Engineer: The design is a 64-residue minibinder against an MmcQ/YjbR family DNA-binding protein from Eubacteriales.

Target: MTRDIFLSFCSTLELAEVYVPFALDPDTKAARHAGGKWFALLINLSGEDVINLKCDPVHGAFLRGSFEGVIPAYHMNKDHWISVYLERDVPDDLIQKLILDSYQLTAPKRKK

Starting binder: SEAEREAIRLIGADMVRIARETPDPEFLGDELQYVVGAQSEATGVSVATLERVKAAAVQQVRNE

Backbone model:
Amino acid sequence: MTRDIFLSFCSTLELAEVYVPFALDPDTKAARHAGGKWFALLINLSGEDVINLKCDPVHGAFLRGSFEGVIPAYHMNKDHWISVYLERDVPDDLIQKLILDSYQLTAPKRKK
Amino acid sequence: SEAEREAIRLIGADMVRIARETPDPEFLGDELQYVVGAQSEATGVSVATLERVKAAAVQQVRNE
């Protein structure tokens, strides 16, 4: 999956926004629920495009054991986030599912 | 240094903006953990310094 396809896919999600969160790192992009939480963070890691995604801890452990392109989250909670290389051994369909899972896990809480 | 002080100022502004936009403390913690780690690595500003900047940003937003 290319970074442009990743960004386009995130932009199709309901009330999703892509923006540049850091003044000193304009190459990093975040996908967030509008006015709210990140569900994906696109970073350059040693010349490769990587995304940080929130993930169920049990599923994340399985993925890290199954794919070279899934590693413990870069600079985020390693139990609840994973890092996924966009252009290694993870199929594009699985990457899309993982993005959707993160989007749902980070969805805004309903008020009483 | 002047360059370090400017980096701290810009990183702090980013943290304040993030804290305003992510009021849920669990998710805010995850997002600001990234900022501290990644910005320390990129700029050379110590983690200890950026943890203090993070704490100040969170407190600033709470006081608004």
């Amino acid at each position: 999956m290319t970074r442009d396809i990743f960004l386009s896919f995130c932009s199709t999600l309901e009330l999703a926004e892509v923006y540049v969160p850091f003044a000193l790192d304009p190459d990093t992009k975040a996908a967030r629920h509008a006015g709210g939480k990140w569900f994906a963070l696109l970073i350059n890691l040693s010349g490769e495009d990587v995304i940080n995604l929130k993930c169920d801890p049990v599923h994340g452990a399985f993925l890290r054991g199954s794919f070279e392109g899934v590693i413990p989250a870069y600079h985020m909670n390693k139990d609840h986030w994973i890092s996924v290389y966009l252009e290694r051994d993870v199929p594009d369909d699985l990457i899309q599912k993982l993005i959707l899972d993160s989007y749902q896990l980070t969805a805004p809480k309903r008020k009483k | 240094s002047e360059a370090e002080r400017e980096a701290i100022r810009l990183i702090g502004a980013d943290m304040v903006r993030i804290a305003r936009e992510t009021p849920d403390p669990e998710f805010l913690g995850d997002e600001l953990q990234y900022v501290v780690g990644a910005q320390s690595e990129a700029t050379g500003v110590s983690v200890a310094t950026l943890e203090r900047v993070k704490a100040a940003a969170v407190q600033q937003v709470r006081n608004e």

How does it sit?

Analyst: The binder's helix 1 lies along the target loop from Pro21 to Leu24. On helix 2, binder Tyr34 nestles among target Phe22, Leu41, Ile43 and the loop from Tyr74 to Met76, while binder Phe27 and Glu31 face the area around target Lys37, Trp38 and Lys54. All structures and binding changes here are computed predictions, not measurements. Each step is compared with the reference, the best design so far.

Engineer: I'm thinking about G37S with T43S for the binder. Worth it?

Analyst: Probably not; binding is predicted to fall. On helix 2, Ser37 hydrogen-bonds to target His75, which glycine only grazed, while Ser43 loses threonine's faint contact with target Leu24. These contacts don't readily explain the decline.

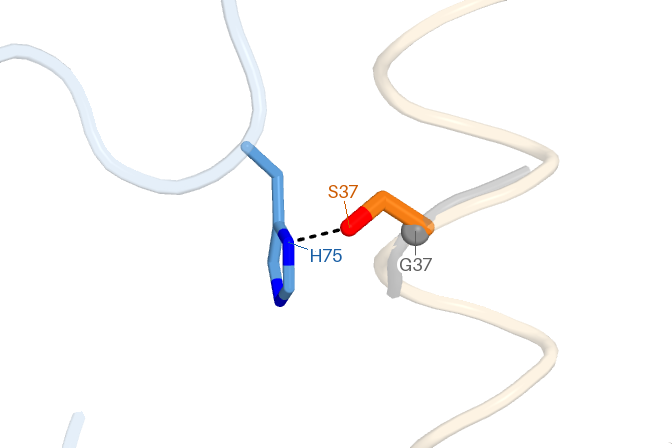
G37S beside target His75, with the old side chain gray, the new one orange and target residues blue. Here and below, any dashes link polar atoms that lie close in one sampled model; the text goes by what most predictions agree on, which may be fewer bonds.

Engineer: True or false: L10Y with G37N would boost affinity.

Analyst: False; predicted affinity goes down. Tyr10 on helix 1 keeps leucine's contact with target Leu24 and adds Ala23, and binder Asn37 hydrogen-bonds to the target's His75 backbone. As in the previous step, binder Gln33 loses that histidine, so a side chain at 37 may compete for space.

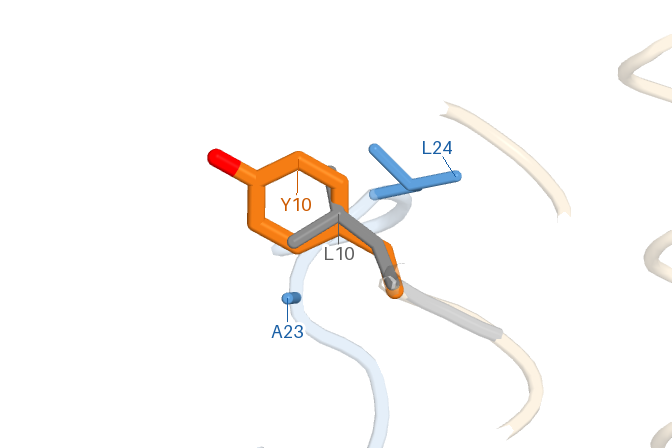
L10Y beside target Ala23 and Leu24.

Engineer: What would you anticipate from A7L with D24E?

Analyst: A predicted decline. Binder Ala7 in helix 1 and Asp24 in the loop brush target Leu24 and Lys37 respectively, and neither replacement holds a contact. Binder Phe27 also leaves target Lys54 and Thr106. Either mutation could be responsible.

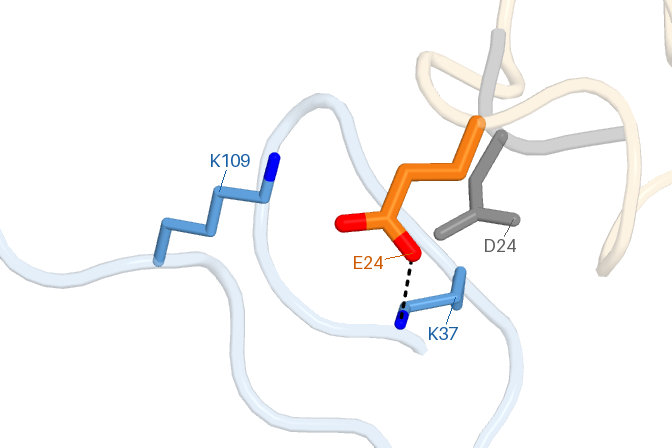
D24E with target Lys37 and Lys109.

Engineer: Is Q33M expected to increase affinity?

Analyst: No; little change is expected. Methionine on helix 2 rests against target His75 and Met76 just as glutamine does, which suggests that the amide is dispensable.

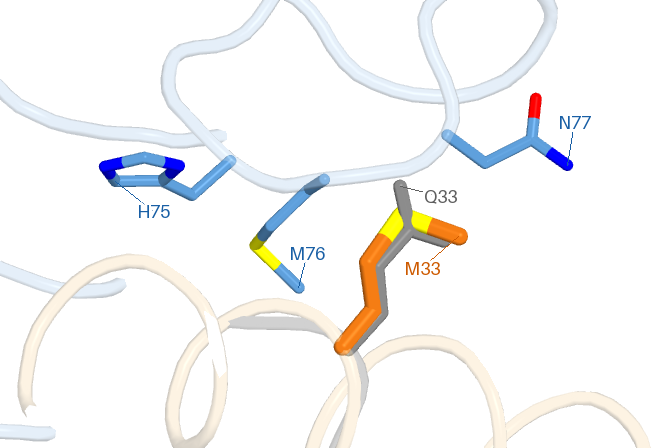
Q33M with target His75, Met76 and Asn77.

Engineer: Is Q33I likely to harm binding?

Analyst: Yes, it is predicted to be harmful. Isoleucine loses glutamine's contacts with target His75 and Met76, and the binder shifts position. A side chain that branches near the backbone may lack the reach of glutamine or methionine.

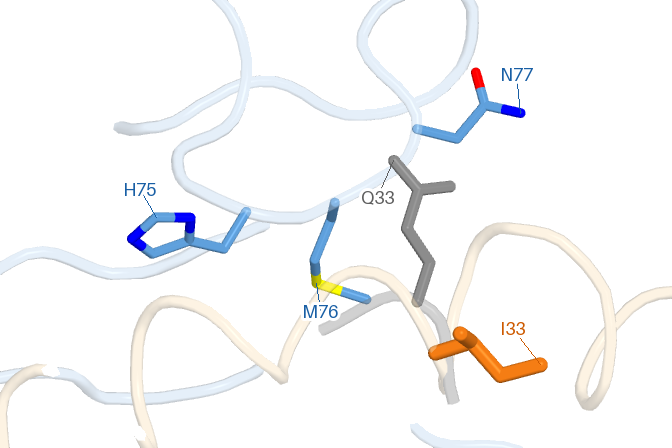
Q33I with target His75, Met76 and Asn77.

Engineer: Would F27D with E31G be worth it?

Analyst: Not for binding; no change is expected. Binder Asp27 replaces phenylalanine's packing against target Lys54 with a salt bridge and hydrogen-bonds to the Trp38 backbone. Binder Gly31 gives up glutamate's hydrogen bond and most of its packing with that tryptophan. Gains and losses may cancel.

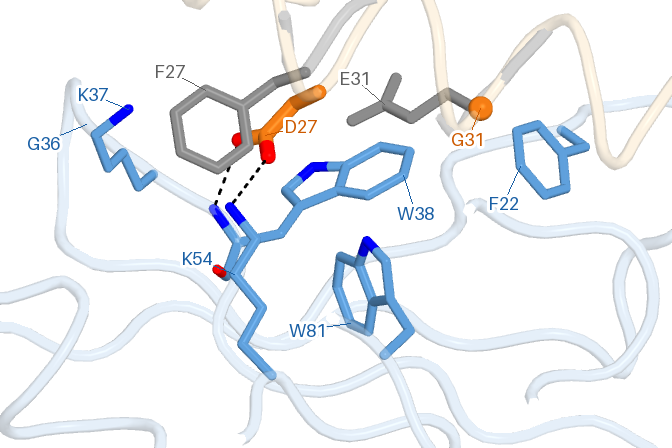
F27D and E31G near target Lys37, Trp38 and Lys54, with the old binder laid onto the new pose.

Engineer: True or false: R17M with E31V would boost affinity.

Analyst: False; predicted affinity stays level. Met17 on helix 1 loses arginine's hydrogen bond to the target's Pro21 backbone. Binder Val31 still touches target Trp38 but lacks glutamate's hydrogen bond. New packing of binder Phe27 against target Trp38 and Trp81 may compensate.

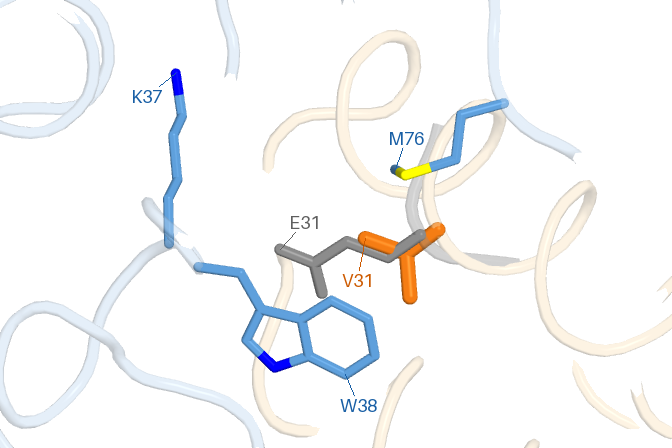
E31V with target Lys37, Trp38 and Met76.

Engineer: What outcome would you anticipate for F27Q with Q33M?

Analyst: A predicted improvement, so both mutations enter the reference. Binder Gln27 keeps phenylalanine's contact with target Lys37 and adds hydrogen bonds to Lys54 and the Trp38 backbone. Binder Met33 still lies against target His75 and Met76. Since Q33M alone was neutral, the gain probably depends on Gln27, whose amide suits a patch offering a charged amine and exposed backbone.

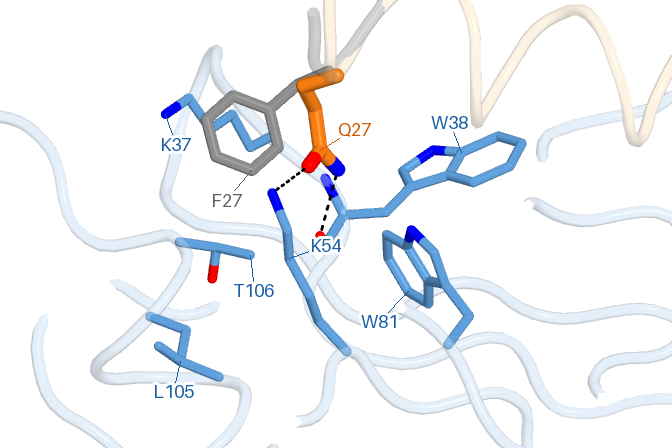
F27Q with target Lys37, Trp38 and Lys54.

Engineer: Is Q27L with E31M expected to increase affinity?

Analyst: No; it is expected to stay about the same. Binder Leu27 sits against target Lys37 and Trp38 without glutamine's hydrogen bonds. Binder Met31 loses glutamate's bond to target Trp38 but packs against it and Phe22. Binder Glu26 also gains salt bridges to target Lys37 and Lys54, perhaps offsetting the losses.

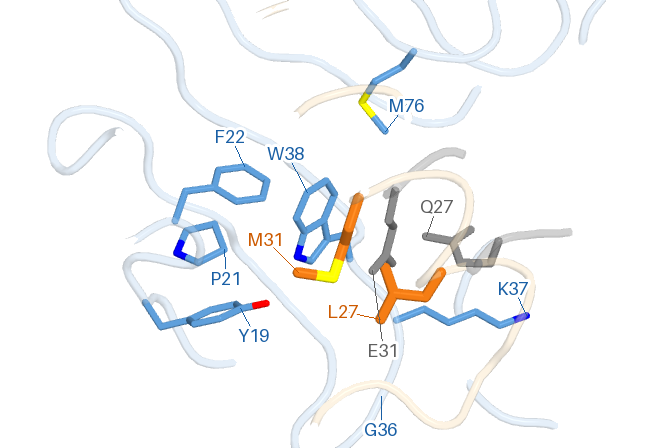
Q27L and E31M with target Phe22, Lys37 and Trp38.

Engineer: Is Y34M likely to be harmful?

Analyst: Yes, a large loss is predicted. Methionine keeps target Leu41 and Met76 but turns toward Trp38, Asn52 and Trp81, abandoning Phe22, Ile43 and the backbone hydrogen bond with His75. Tyrosine's broad ring seems to span the two target loops in a way this flexible chain does not.

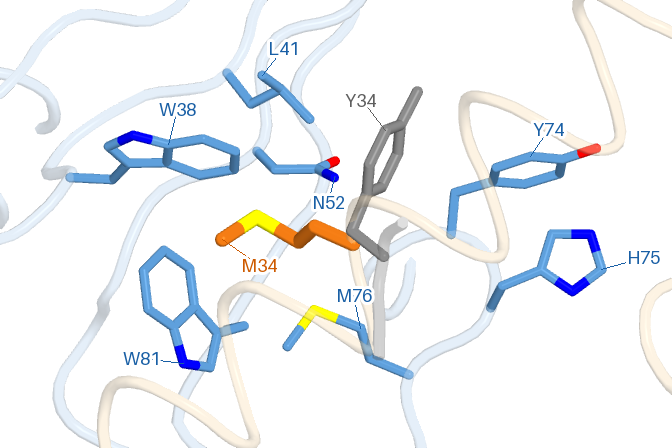
Y34M with target Trp38, Leu41, Asn52, Met76 and Trp81.

Engineer: I'm considering D30F. Worth it?

Analyst: Probably not; binding is predicted to weaken. Asp30 on helix 2 touches and hydrogen-bonds to target Trp81, whereas phenylalanine finds no stable partner. A small polar group apparently fits here better than a bulky ring.

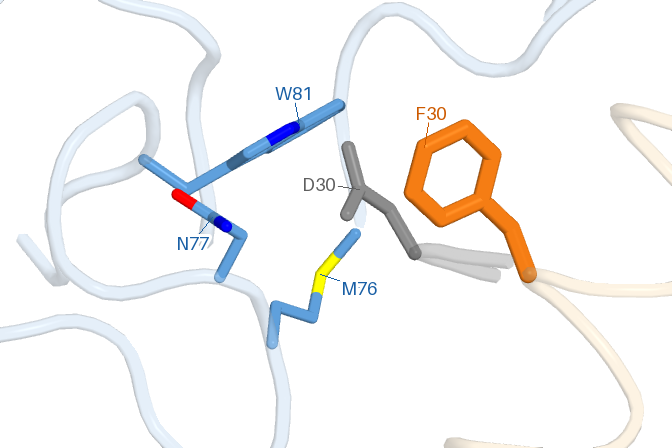
D30F with target Met76, Asn77 and Trp81.

Engineer: True or false: E31M alone would boost affinity.

Analyst: True, predicted affinity rises, and Met31 joins the reference. It keeps glutamate's packing against target Trp38 without the hydrogen bond, and binder Glu26 again pairs with target Lys37 and Lys54. A nonpolar chain may suit the tryptophan better than a charge does. The comparison also implies that Q27L cancelled this benefit earlier.

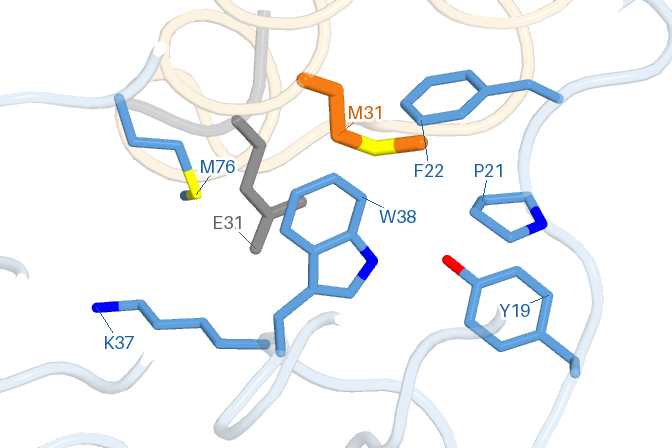
E31M with target Phe22, Lys37 and Trp38.

Engineer: What would you anticipate from Y34T?

Analyst: A steep predicted decline. Threonine still touches target Phe22 and hydrogen-bonds to the His75 backbone, but loses tyrosine's packing with Leu41, Ile43, Tyr74 and His75. It is probably too short to fill the pocket.

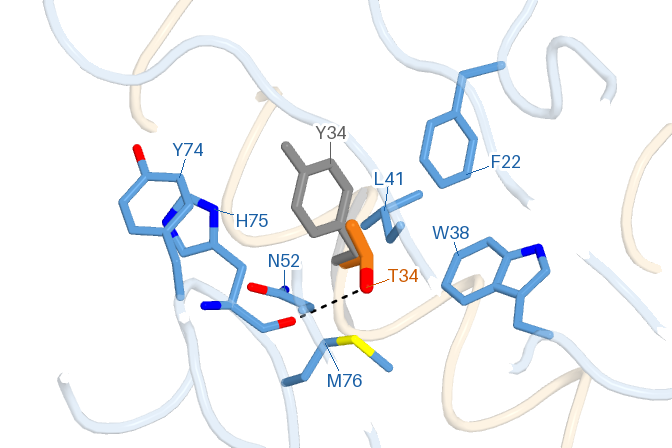
Y34T with target Phe22, Leu41, Tyr74 and His75.

Engineer: Is Y34F with Q39S expected to increase affinity?

Analyst: No; a decrease is expected. Binder Phe34 preserves most of tyrosine's contacts but loses target Tyr74. Further along helix 2, Ser39 loses glutamine's contact with target Leu24, and binder Ile11 lets go of it too. The cost could come from the missing hydroxyl, the shorter chain at 39, or both.

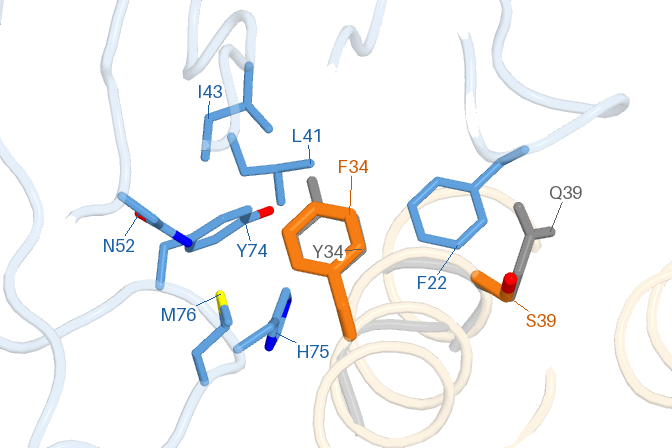
Y34F and Q39S with target Phe22, Leu41, Ile43 and Tyr74.

Engineer: Is E26D with Q27T likely to hurt binding?

Analyst: Yes, the predicted harm is large. On helix 2, Asp26 keeps the salt bridge to target Lys37 but loses Lys54. Binder Thr27 stops packing against target Lys37, and its hydrogen bond moves from the Trp38 backbone to that of Gly36. Both side chains are shorter, so lost reach is a plausible cause.

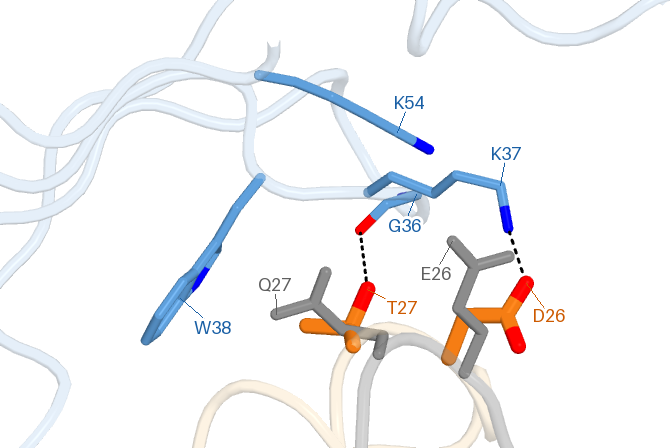
E26D and Q27T with target Gly36, Lys37, Trp38 and Lys54.

Engineer: How about L10F with M33I? Worth it?

Analyst: Probably not; binding is predicted to fall sharply. Binder Phe10 meets target Leu24 as leucine does, but binder Ile33 loses target Met76 and only skims His75. That echoes Q33I, though Phe10 may share the blame.

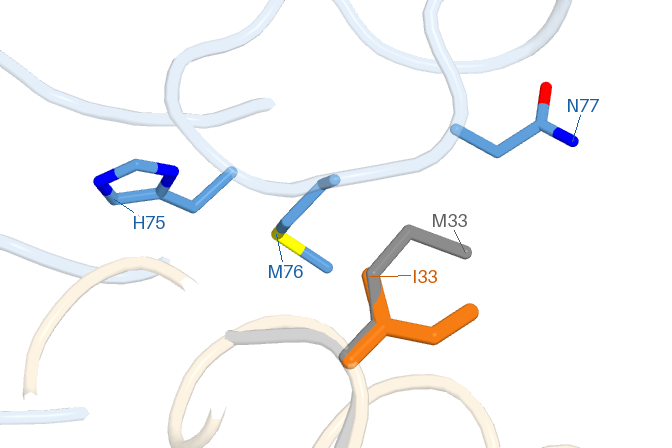
M33I with target His75, Met76 and Asn77.

Engineer: True or false: V35L would boost affinity.

Analyst: False; computed affinity stays level, so the reference keeps valine. Either side chain on helix 2 leans on target Phe22, and the extra carbon finds no new partner.

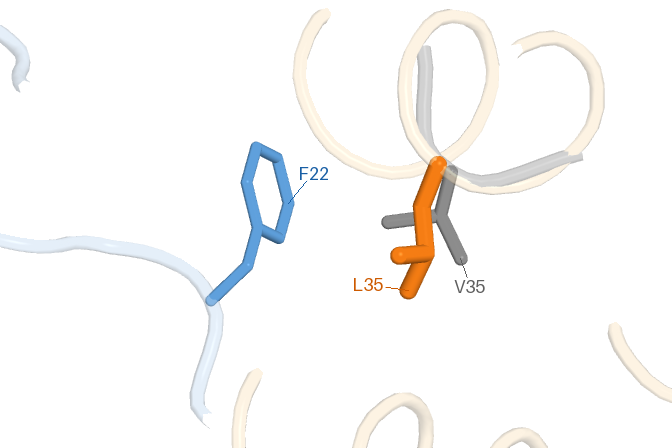
V35L beside target Phe22.

Engineer: What would you anticipate from D14E with V35L?

Analyst: A predicted improvement, and both are carried into the reference. On helix 1, Asp14 by now only grazes target Phe22, Ala23 and Leu24. Glutamate packs against all three and hydrogen-bonds to the backbones of the latter two, while binder Leu35 stays on target Phe22. As V35L alone was neutral, glutamate's longer reach is the likely cause.

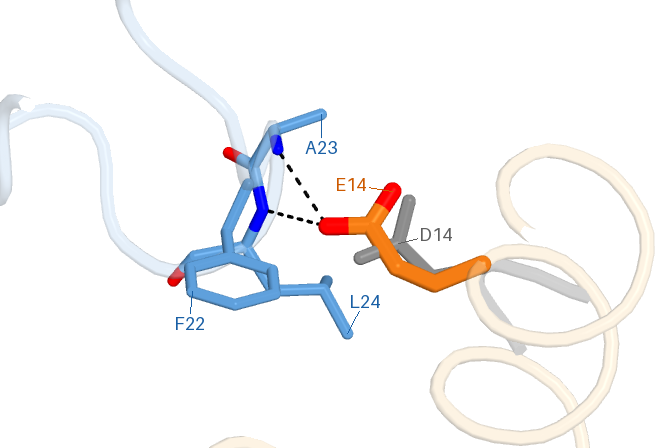
D14E with target Phe22, Ala23 and Leu24.

Engineer: Is D24Y with G37K expected to increase affinity?

Analyst: No; a decrease is expected. Binder Tyr24 trades a faint contact with target Lys37 for packing against Gly36 and a hydrogen bond to the Gly35 backbone. The binder's new Lys37 touches target His75, but binder positions 34 and 37 both lose their backbone hydrogen bonds to it. Again, a side chain at 37 may crowd that loop.

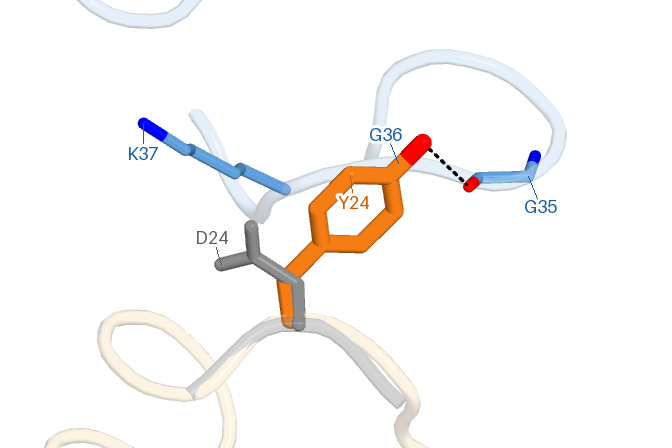
D24Y with target Gly35, Gly36 and Lys37.

Engineer: Which design comes out best overall?

Analyst: The one carrying D14E, F27Q, E31M, Q33M and V35L. It is predicted to bind far better than the start, with a confidently modelled interface.

Final binder: SEAEREAIRLIGAEMVRIARETPDPEQLGDMLMYLVGAQSEATGVSVATLERVKAAAVQQVRNE

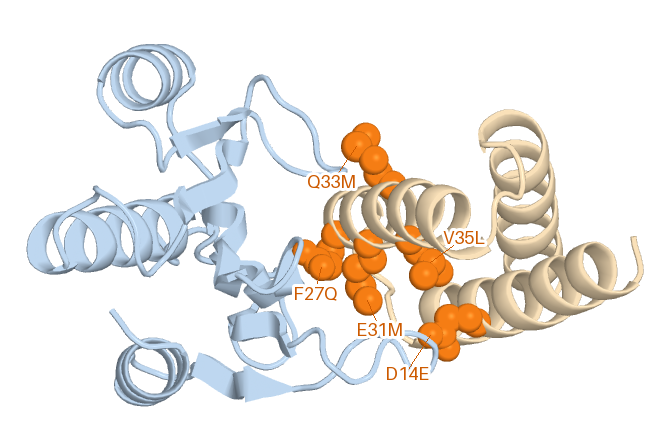
The final complex, with the target pale blue, the binder pale orange and side chains that differ from the start as orange spheres.

Engineer: So what does this target want from a binder?

Analyst: The predictions favor tyrosine at binder position 34, reaching across target Phe22, Leu41, Ile43 and the His75 loop. Around it they favor methionine at 31 against target Trp38, a long flexible glutamine or methionine at 33 against target Met76, and valine or leucine at 35 against target Phe22.

They also favor polar side chains with enough reach on either side of this core: binder Glu14 for the backbone of target Ala23 and Leu24, binder Gln27 for the backbone of target Trp38, and binder Glu26 for target Lys37 and Lys54.

On the binder, they disfavor methionine or threonine at 34, isoleucine at 33, phenylalanine at 30, and shortening 26 and 27 together. Gly37 looks best left alone beside target His75, since each replacement came with weaker predicted binding, although always alongside a second mutation.